# Changing a helical minibinder against ribosomal protein bL21

The target is large ribosomal subunit protein bL21 from Gammaproteobacteria: MYAVFQSGGKQHRVSVGQTVRLEKLDVEIGKTINFEKVMMVAKNNNVHIGQPFIKDIKIIAEVLTHGRSHKVMILKFRRRKHFRKQRGHRQCFTEVKIIGVHGLIGV

The starting minibinder has 66 residues: SEEERRLRRVKRIIRRLIRRLRRSGSKEFQEIGKKLEKVLRNQANNAKALEKVLPAVELVVEDEEQ

Here is the predicted structure of the unmutated complex.
């Protein structure tokens, strides 16, 4: 069983119990989030594809942490930039654990 | 018109993907192909919807290269 949802302009393929890093969300650690922009859900050979989003469904996730675990400073062009003013882009993220899918197929 | 070209382009790409999926040895990929074909029929005049659906399906099938 897996689902695809959209958050932060990106699609994420996930399964229940999986953790995923998303574009930062303003939600406290330990709280739950409902993702309503669900694009696909598959269980066994039962596939549902949204047009582009599936109606009356949501993915439920728990916020585990927020961070800026950013390891890309300047890979191959750092030597040509004025590096002091280009500290590399900080990627703020929210890490969540997928708890479940609720709706038309999530009983 | 530009909207018509956009629609034709995305539909062409989706039709090729459907053919690939339906020829797959994977029953899941075959089912994805069948469902994607239904989406293409239902959203035949909606380029925006088709353009969102395509990358979602690609995300699923690209990780399952056999």
């Amino acid at each position: 069983m897996y689902a695809v949802f959209q958050s932060g302009g990106k699609q994420h393929r996930v399964s229940v119990g999986q953790t995923v890093r998303l574009e930062k969300l303003d939600v406290e650690i330990g709280k739950t989030i409902n993702f309503e922009k669900v694009m696909m859900v598959a269980k066994n050979n039962n596939v549902h594809i949204g047009q582009p989003f599936i109606k009356d469904i949501k993915i439920i996730a728990e916020v585990l942490t927020h961070g800026r675990s950013h390891k890309v400073m300047i890979l191959k062009f750092r030597r040509r930039k004025h590096f002091r003013k280009q500290r590399g882009h900080r990627q703020c993220f929210t890490e969540v654990k997928i708890i479940g899918v609720h709706g038309l197929i999530g009983v | 018109s530009e909207e018509e070209r956009r629609l034709r382009r995305v539909k062409r790409i989706i039709r090729r993907l459907i053919r690939r999926l339906r020829r797959s040895g994977s029953k899941e990929f075959q089912e994805i192909g069948k469902k994607l074909e239904k989406v293409l029929r239902n959203q035949a005049n909606n380029a925006k919807a088709l353009e969102k659906v395509l990358p979602a399906v690609e995300l699923v099938v690209e990780d399952e290269e056999q």

The binder's second helix runs past target Y2, V47, I49 and Q51. Its third covers target P52, M39, M40 and Q11 through R13. Target Q51 and P52 lie in a loop, and the rest in strands.

All structures here, and every gain or loss in binding, come from computation and have not been checked by experiment. Each variant is built on and compared with the incumbent, the best design so far.

## E31K, I32V and D63I

Binder E31 and I32 rest on target V47, while D63 grazes target R13. What happens with a reversed charge, a shorter side chain and a new hydrophobe?

Result: The calculation strongly disfavors the variant. It yields no reliable pose, so contacts cannot explain the loss.

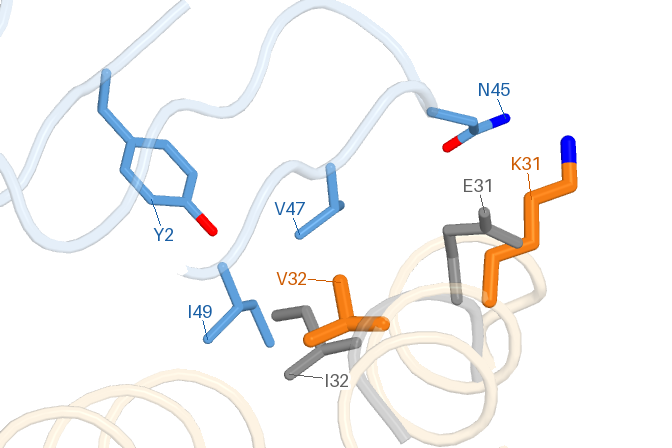
I32V and E31K overlaid on the incumbent's pose, with old side chains gray, new ones orange, and target Y2, N45, V47 and I49 blue. Throughout, dashed lines are the polar contacts of just the one model drawn; only those that persist from model to model count as bonds in the text.

## V39L and N42H

Binder V39 lies against target I49 and Q51, and N42 brushes the latter. Do larger residues suit this stretch?

Result: The variant underperforms in silico. Leucine loses target I49, and binder V60 loses its backbone hydrogen bond to target R13, suggesting that the disturbance reaches the third helix.

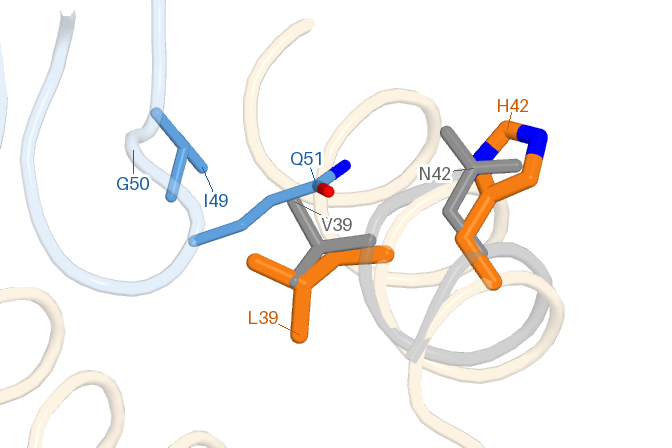
V39L and N42H beside target I49, G50 and Q51.

## E28F and K35V

Binder E28 hydrogen-bonds to target Y2, and K35 to the backbone of target V47. How do nonpolar replacements fare?

Result: They are disfavored by the calculation. Both still pack against the target, but neither side chain can hydrogen-bond, which probably contributes.

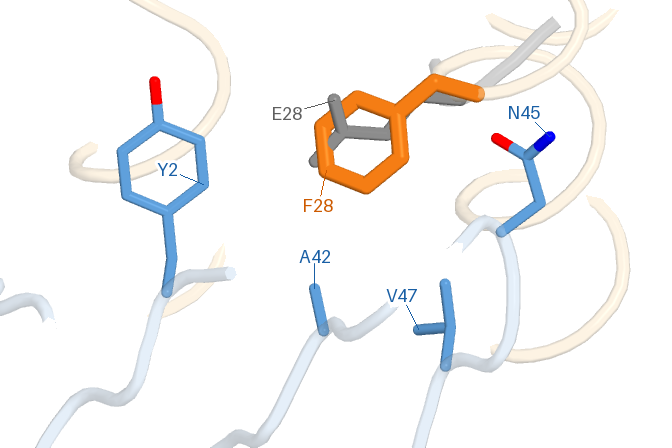
E28F near target Y2, A42, N45 and V47.

## Q43I and L59R

Binder Q43 hydrogen-bonds to target Q51, while L59 lies along target Q11, H12 and R13. What if the first turns hydrophobic and the second positive?

Result: The pair underperforms badly in silico. No dependable pose emerges, though isoleucine cannot keep that bond and arginine might repel target R13.

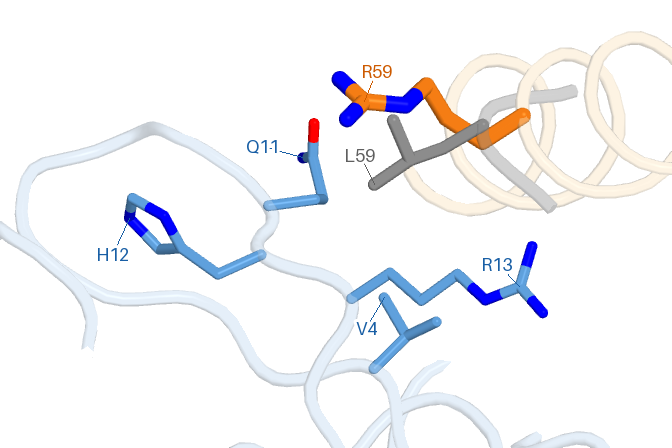
L59R overlaid on the incumbent's pose, near target Q11, H12 and R13.

## A49V and P55G

On the binder's third helix, A49 touches target P52 and P55 skims target Q11. What do valine and glycine do?

Result: The calculation favors this variant, making it the incumbent. Valine reaches both target Q51 and P52, while glycine makes no lasting contact. Fuller packing may help, as may removing a proline from a helix.

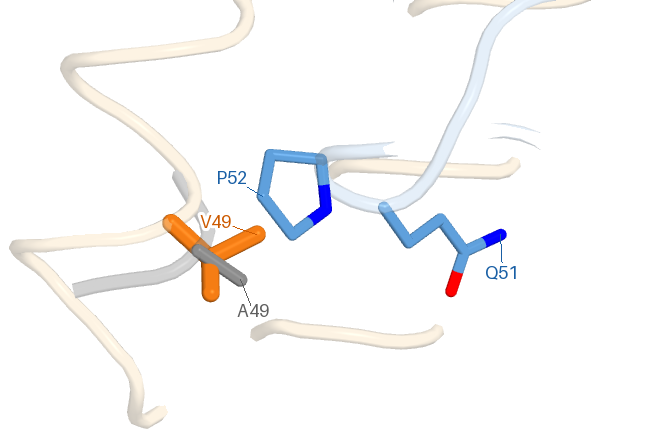
A49V beside target Q51 and P52.

## I32M and K52Q

Binder I32 now meets target M40 and V47, and K52 leans on target P52. How do methionine and glutamine compare?

Result: The variant outperforms in silico, and both changes carry forward. Each position keeps its partners, while binder V57 gains target M40. Flexible methionine may let the helices settle, although glutamine's share cannot be separated.

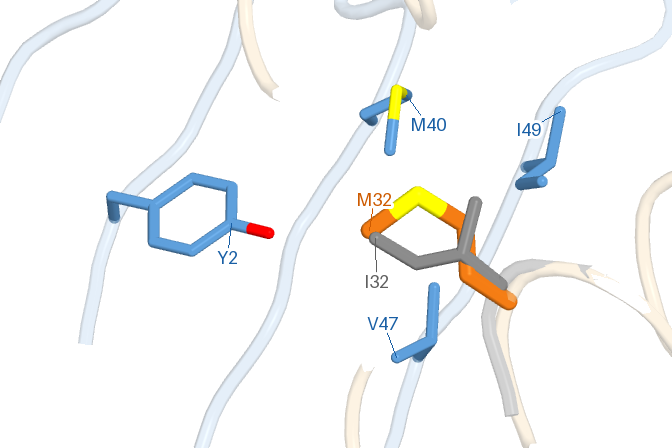
I32M among target Y2, M40, V47 and I49.

## V39L and L59Y

Binder V39 contacts target I49 and Q51, and L59 spans target Q11 through R13. What does enlarging both do?

Result: The variant is heavily disfavored by the calculation. Tyrosine adds a hydrogen bond to the target R13 backbone, but binder A56 and V57 leave target M40. The bulk may lift the third helix.

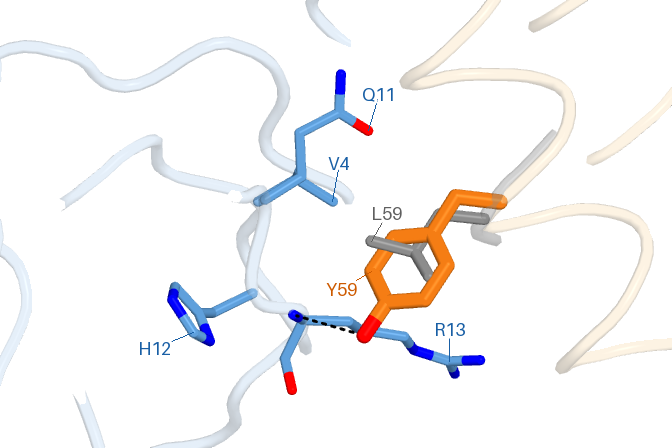
L59Y near target V4, Q11, H12 and R13.

## L36Y and D63E

Binder L36 hardly reaches target I49, and D63 has no regular partner. What comes of extending them?

Result: In silico, the variant underperforms by a wide margin. Tyrosine meets target I49 and glutamate forms a salt bridge with target R13, but the binder shifts. Losing the hold of binder E28 on target Y2 may help explain the cost.

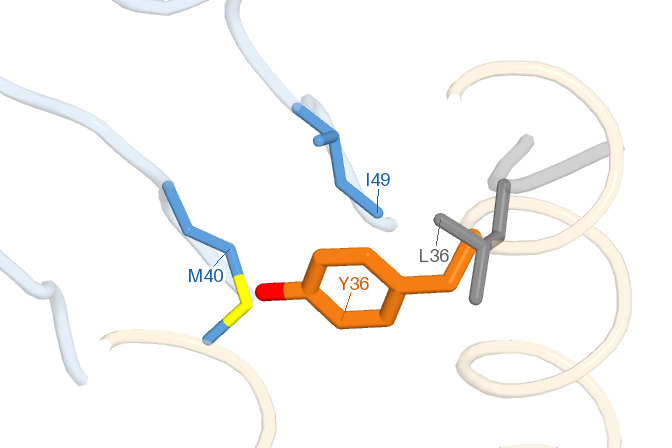
L36Y beside target M40 and I49.

## E28S, V49N and A56P

Binder E28 bonds to target Y2, V49 covers target Q51 and P52, and A56 sits on target M39 and M40. How do serine, asparagine and proline serve?

Result: The trio is sharply disfavored by the calculation. Its placement is uncertain, but a mid-helix proline is a plausible cause because it interrupts backbone hydrogen bonding.

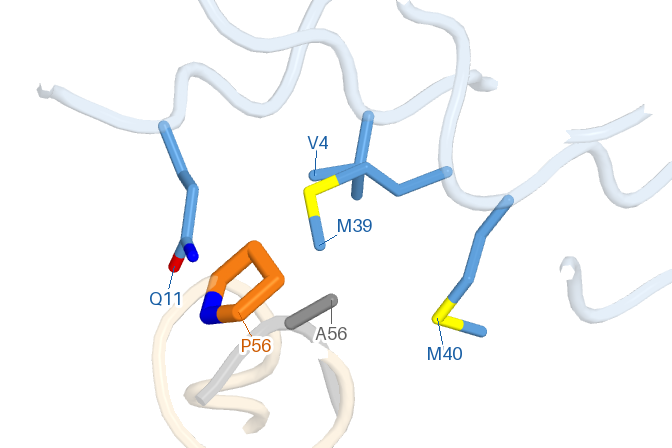
A56P overlaid on the incumbent's pose, near target M39 and M40.

## E31A, K35S and N42D

Binder E31 and K35 engage target V47, while N42 just reaches target Q51. What follows from trimming the first two and making the third acidic?

Result: The calculation finds little difference, and the incumbent stays. Serine preserves the bond to the target V47 backbone, alanine's contact fades, and aspartate hydrogen-bonds to target Q51. Gains and losses may cancel.

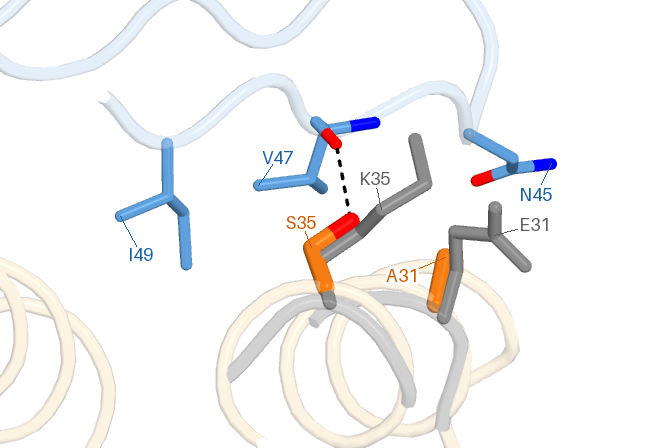
K35S and E31A near target N45, V47 and I49.

## E28T, M32Y and Q52W

Binder E28 holds target Y2, M32 meets target M40 and V47, and Q52 touches target P52. What about a threonine and two aromatic rings?

Result: This combination greatly underperforms in silico. Tryptophan adds target Q6 and M39, but threonine gives up target Y2 and binder A56 loses target M40. The new contacts may displace more useful ones.

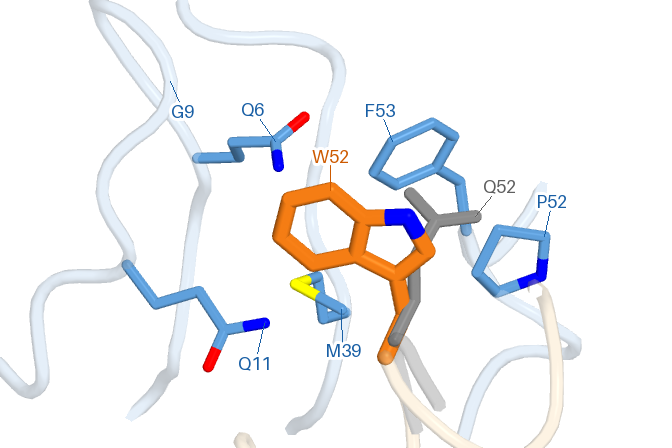
Q52W among target Q6, Q11, M39 and P52.

## Q43F and V57I

Binder Q43 bonds to target Q51, and V57 rests on target M40. Does more hydrophobic bulk suit them?

Result: The calculation strongly disfavors it. Phenylalanine forfeits the hydrogen bond, and isoleucine trades target M40 for I49. Either could be responsible.

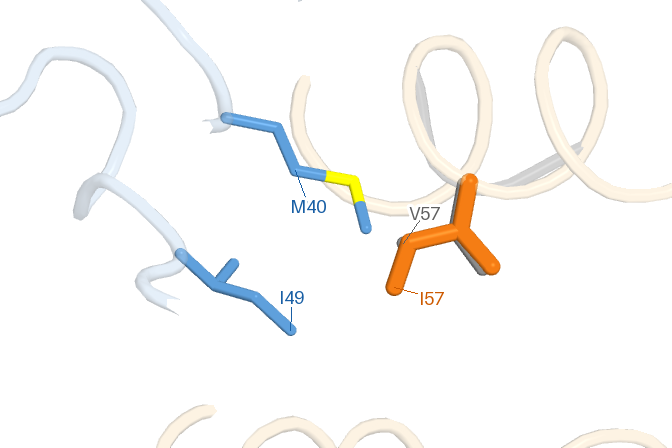
V57I beside target M40 and I49.

## K35L, A56R and V57L

Binder K35 bonds to the target V47 backbone, while A56 and V57 share target M40. How do two leucines and an arginine fare?

Result: They underperform severely in silico. There is no trustworthy pose to inspect, but arginine may be too large for alanine's space.

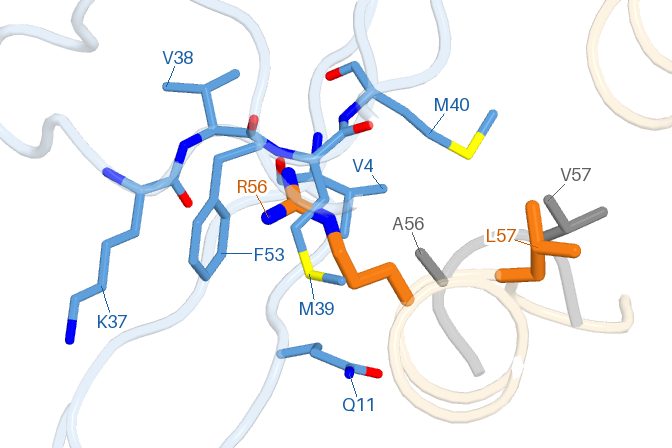
A56R and V57L overlaid on the incumbent's pose, near target V4, M39 and M40.

## E31Q, Q52V and L59Y

Binder E31 touches target V47, Q52 touches target P52, and L59 follows target Q11 through R13. How does tyrosine do in different company?

Result: The variant is strongly disfavored by the calculation. Glutamine and valine keep their partners, but tyrosine retains only target R13. Binder V57 again loses target M40, pointing to a poor fit for the ring.

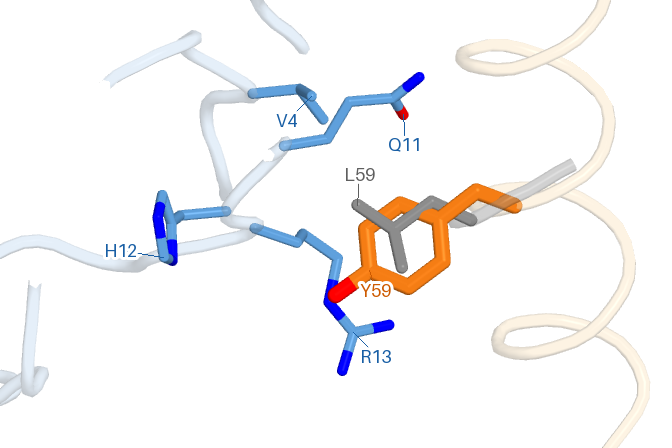
L59Y with target V4, Q11, H12 and R13.

## N42D, E62R and E64A

Binder N42 grazes target Q51, while E62 and E64 make no persistent contact. What does redistributing charge do?

Result: The variant outperforms in silico and becomes the incumbent. Aspartate hydrogen-bonds to target Q51, whose amide is a natural donor for a carboxylate. That may help, though the other changes could act through charge without touching the target.

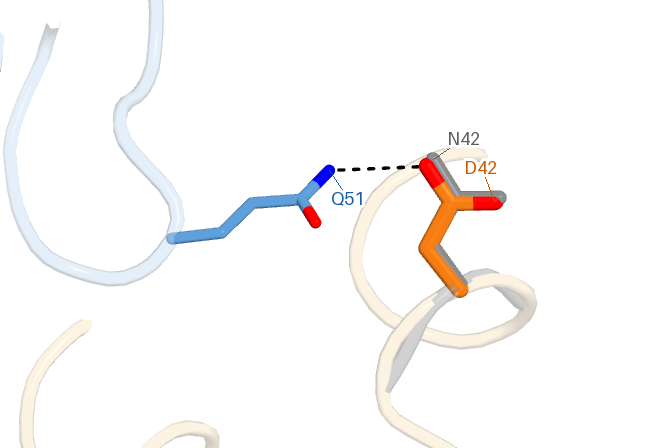
N42D beside target Q51.

## M32F and V49Q

Binder M32 lies on target M40 and V47, and V49 on target Q51 and P52. What if one becomes aromatic and the other polar?

Result: The calculation disfavors the pair by a large margin. Phenylalanine adds target Y2, A42 and I49, while glutamine loses target Q51. Crowding by the ring or poorer loop packing could explain it.

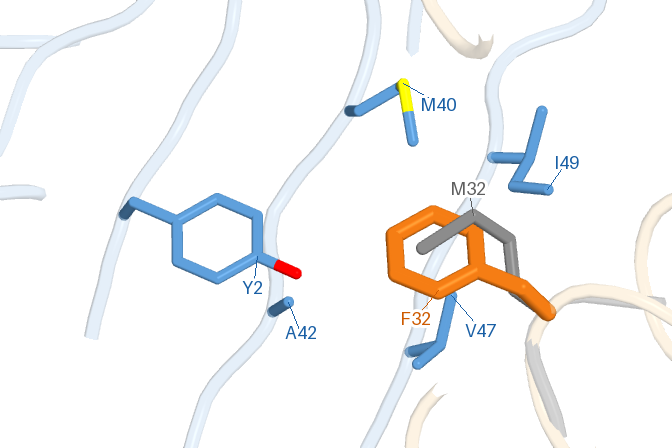
M32F among target Y2, M40, A42, V47 and I49.

## L59V and V60M

Binder L59 covers target Q11 through R13, and V60 meets target Y2 and M40. What happens when bulk moves between these neighbors?

Result: The two designs are roughly level in silico, so the incumbent remains. Methionine adds target A3, V4 and A42, but valine drops target Q11 and H12, and binder E28 releases target Y2. The trade appears even.

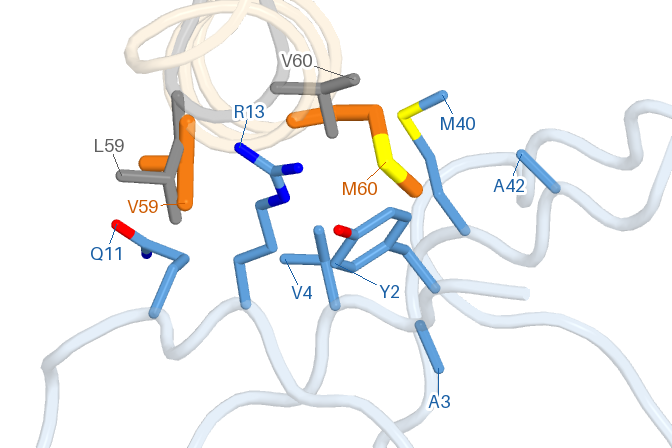
V60M and L59V near target Y2, V4, R13 and M40.

## E28K and D42Q

Binder E28 and D42 hydrogen-bond to target Y2 and Q51, respectively. What does replacing both acids do?

Result: The variant is disfavored by the calculation. Glutamine keeps its bond, but lysine only skims target Y2, and binder A56 and V57 lose target M40. Those losses probably contribute.

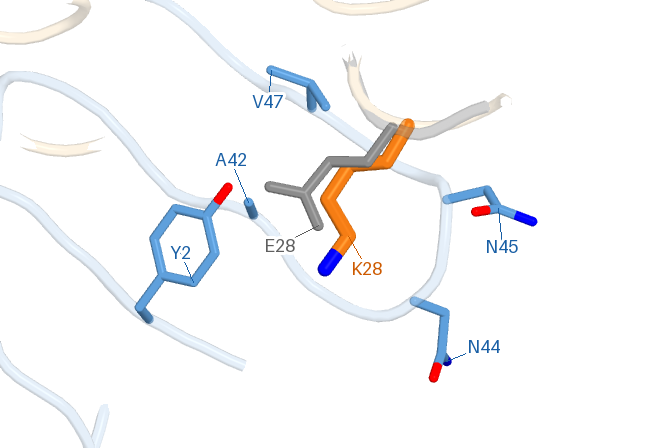
E28K near target Y2, A42, N44, N45 and V47.

## The final design

The best design carries I32M, N42D, A49V, K52Q, P55G, E62R and E64A, and far outperforms the start in silico. Its confidently modelled interface also includes a salt bridge from binder D63 to target R13.

Its sequence is: SEEERRLRRVKRIIRRLIRRLRRSGSKEFQEMGKKLEKVLRDQANNAKVLEQVLGAVELVVRDAEQ

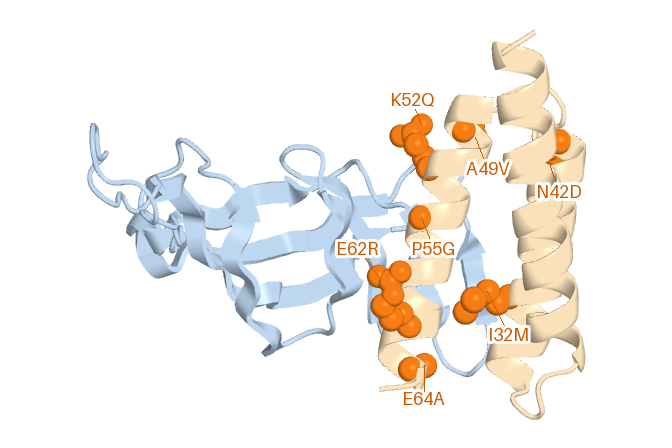
The final complex, with the target pale blue, the binder pale orange and changed side chains as orange spheres.

## What this target wants

The predictions favor modest hydrophobic side chains at the center: binder M32, A56, V57 and V60 around target M40, binder V39 on target I49, binder V49 and V53 on target P52, and binder L59 along target Q11 through R13.

Around these they favor hydrogen-bonding partners: binder E28 for target Y2, binder K35 for the target V47 backbone, and binder D42 and Q43 for target Q51.

They argue against aromatic rings at binder positions 32, 36 and 59, leucine at 39, proline or arginine at 56, and nonpolar residues in place of binder E28, K35 or Q43. Because changes always come in groups, these preferences are inferences. Added contacts seldom pay in the calculation when they cost the existing fit on target M40 or Y2.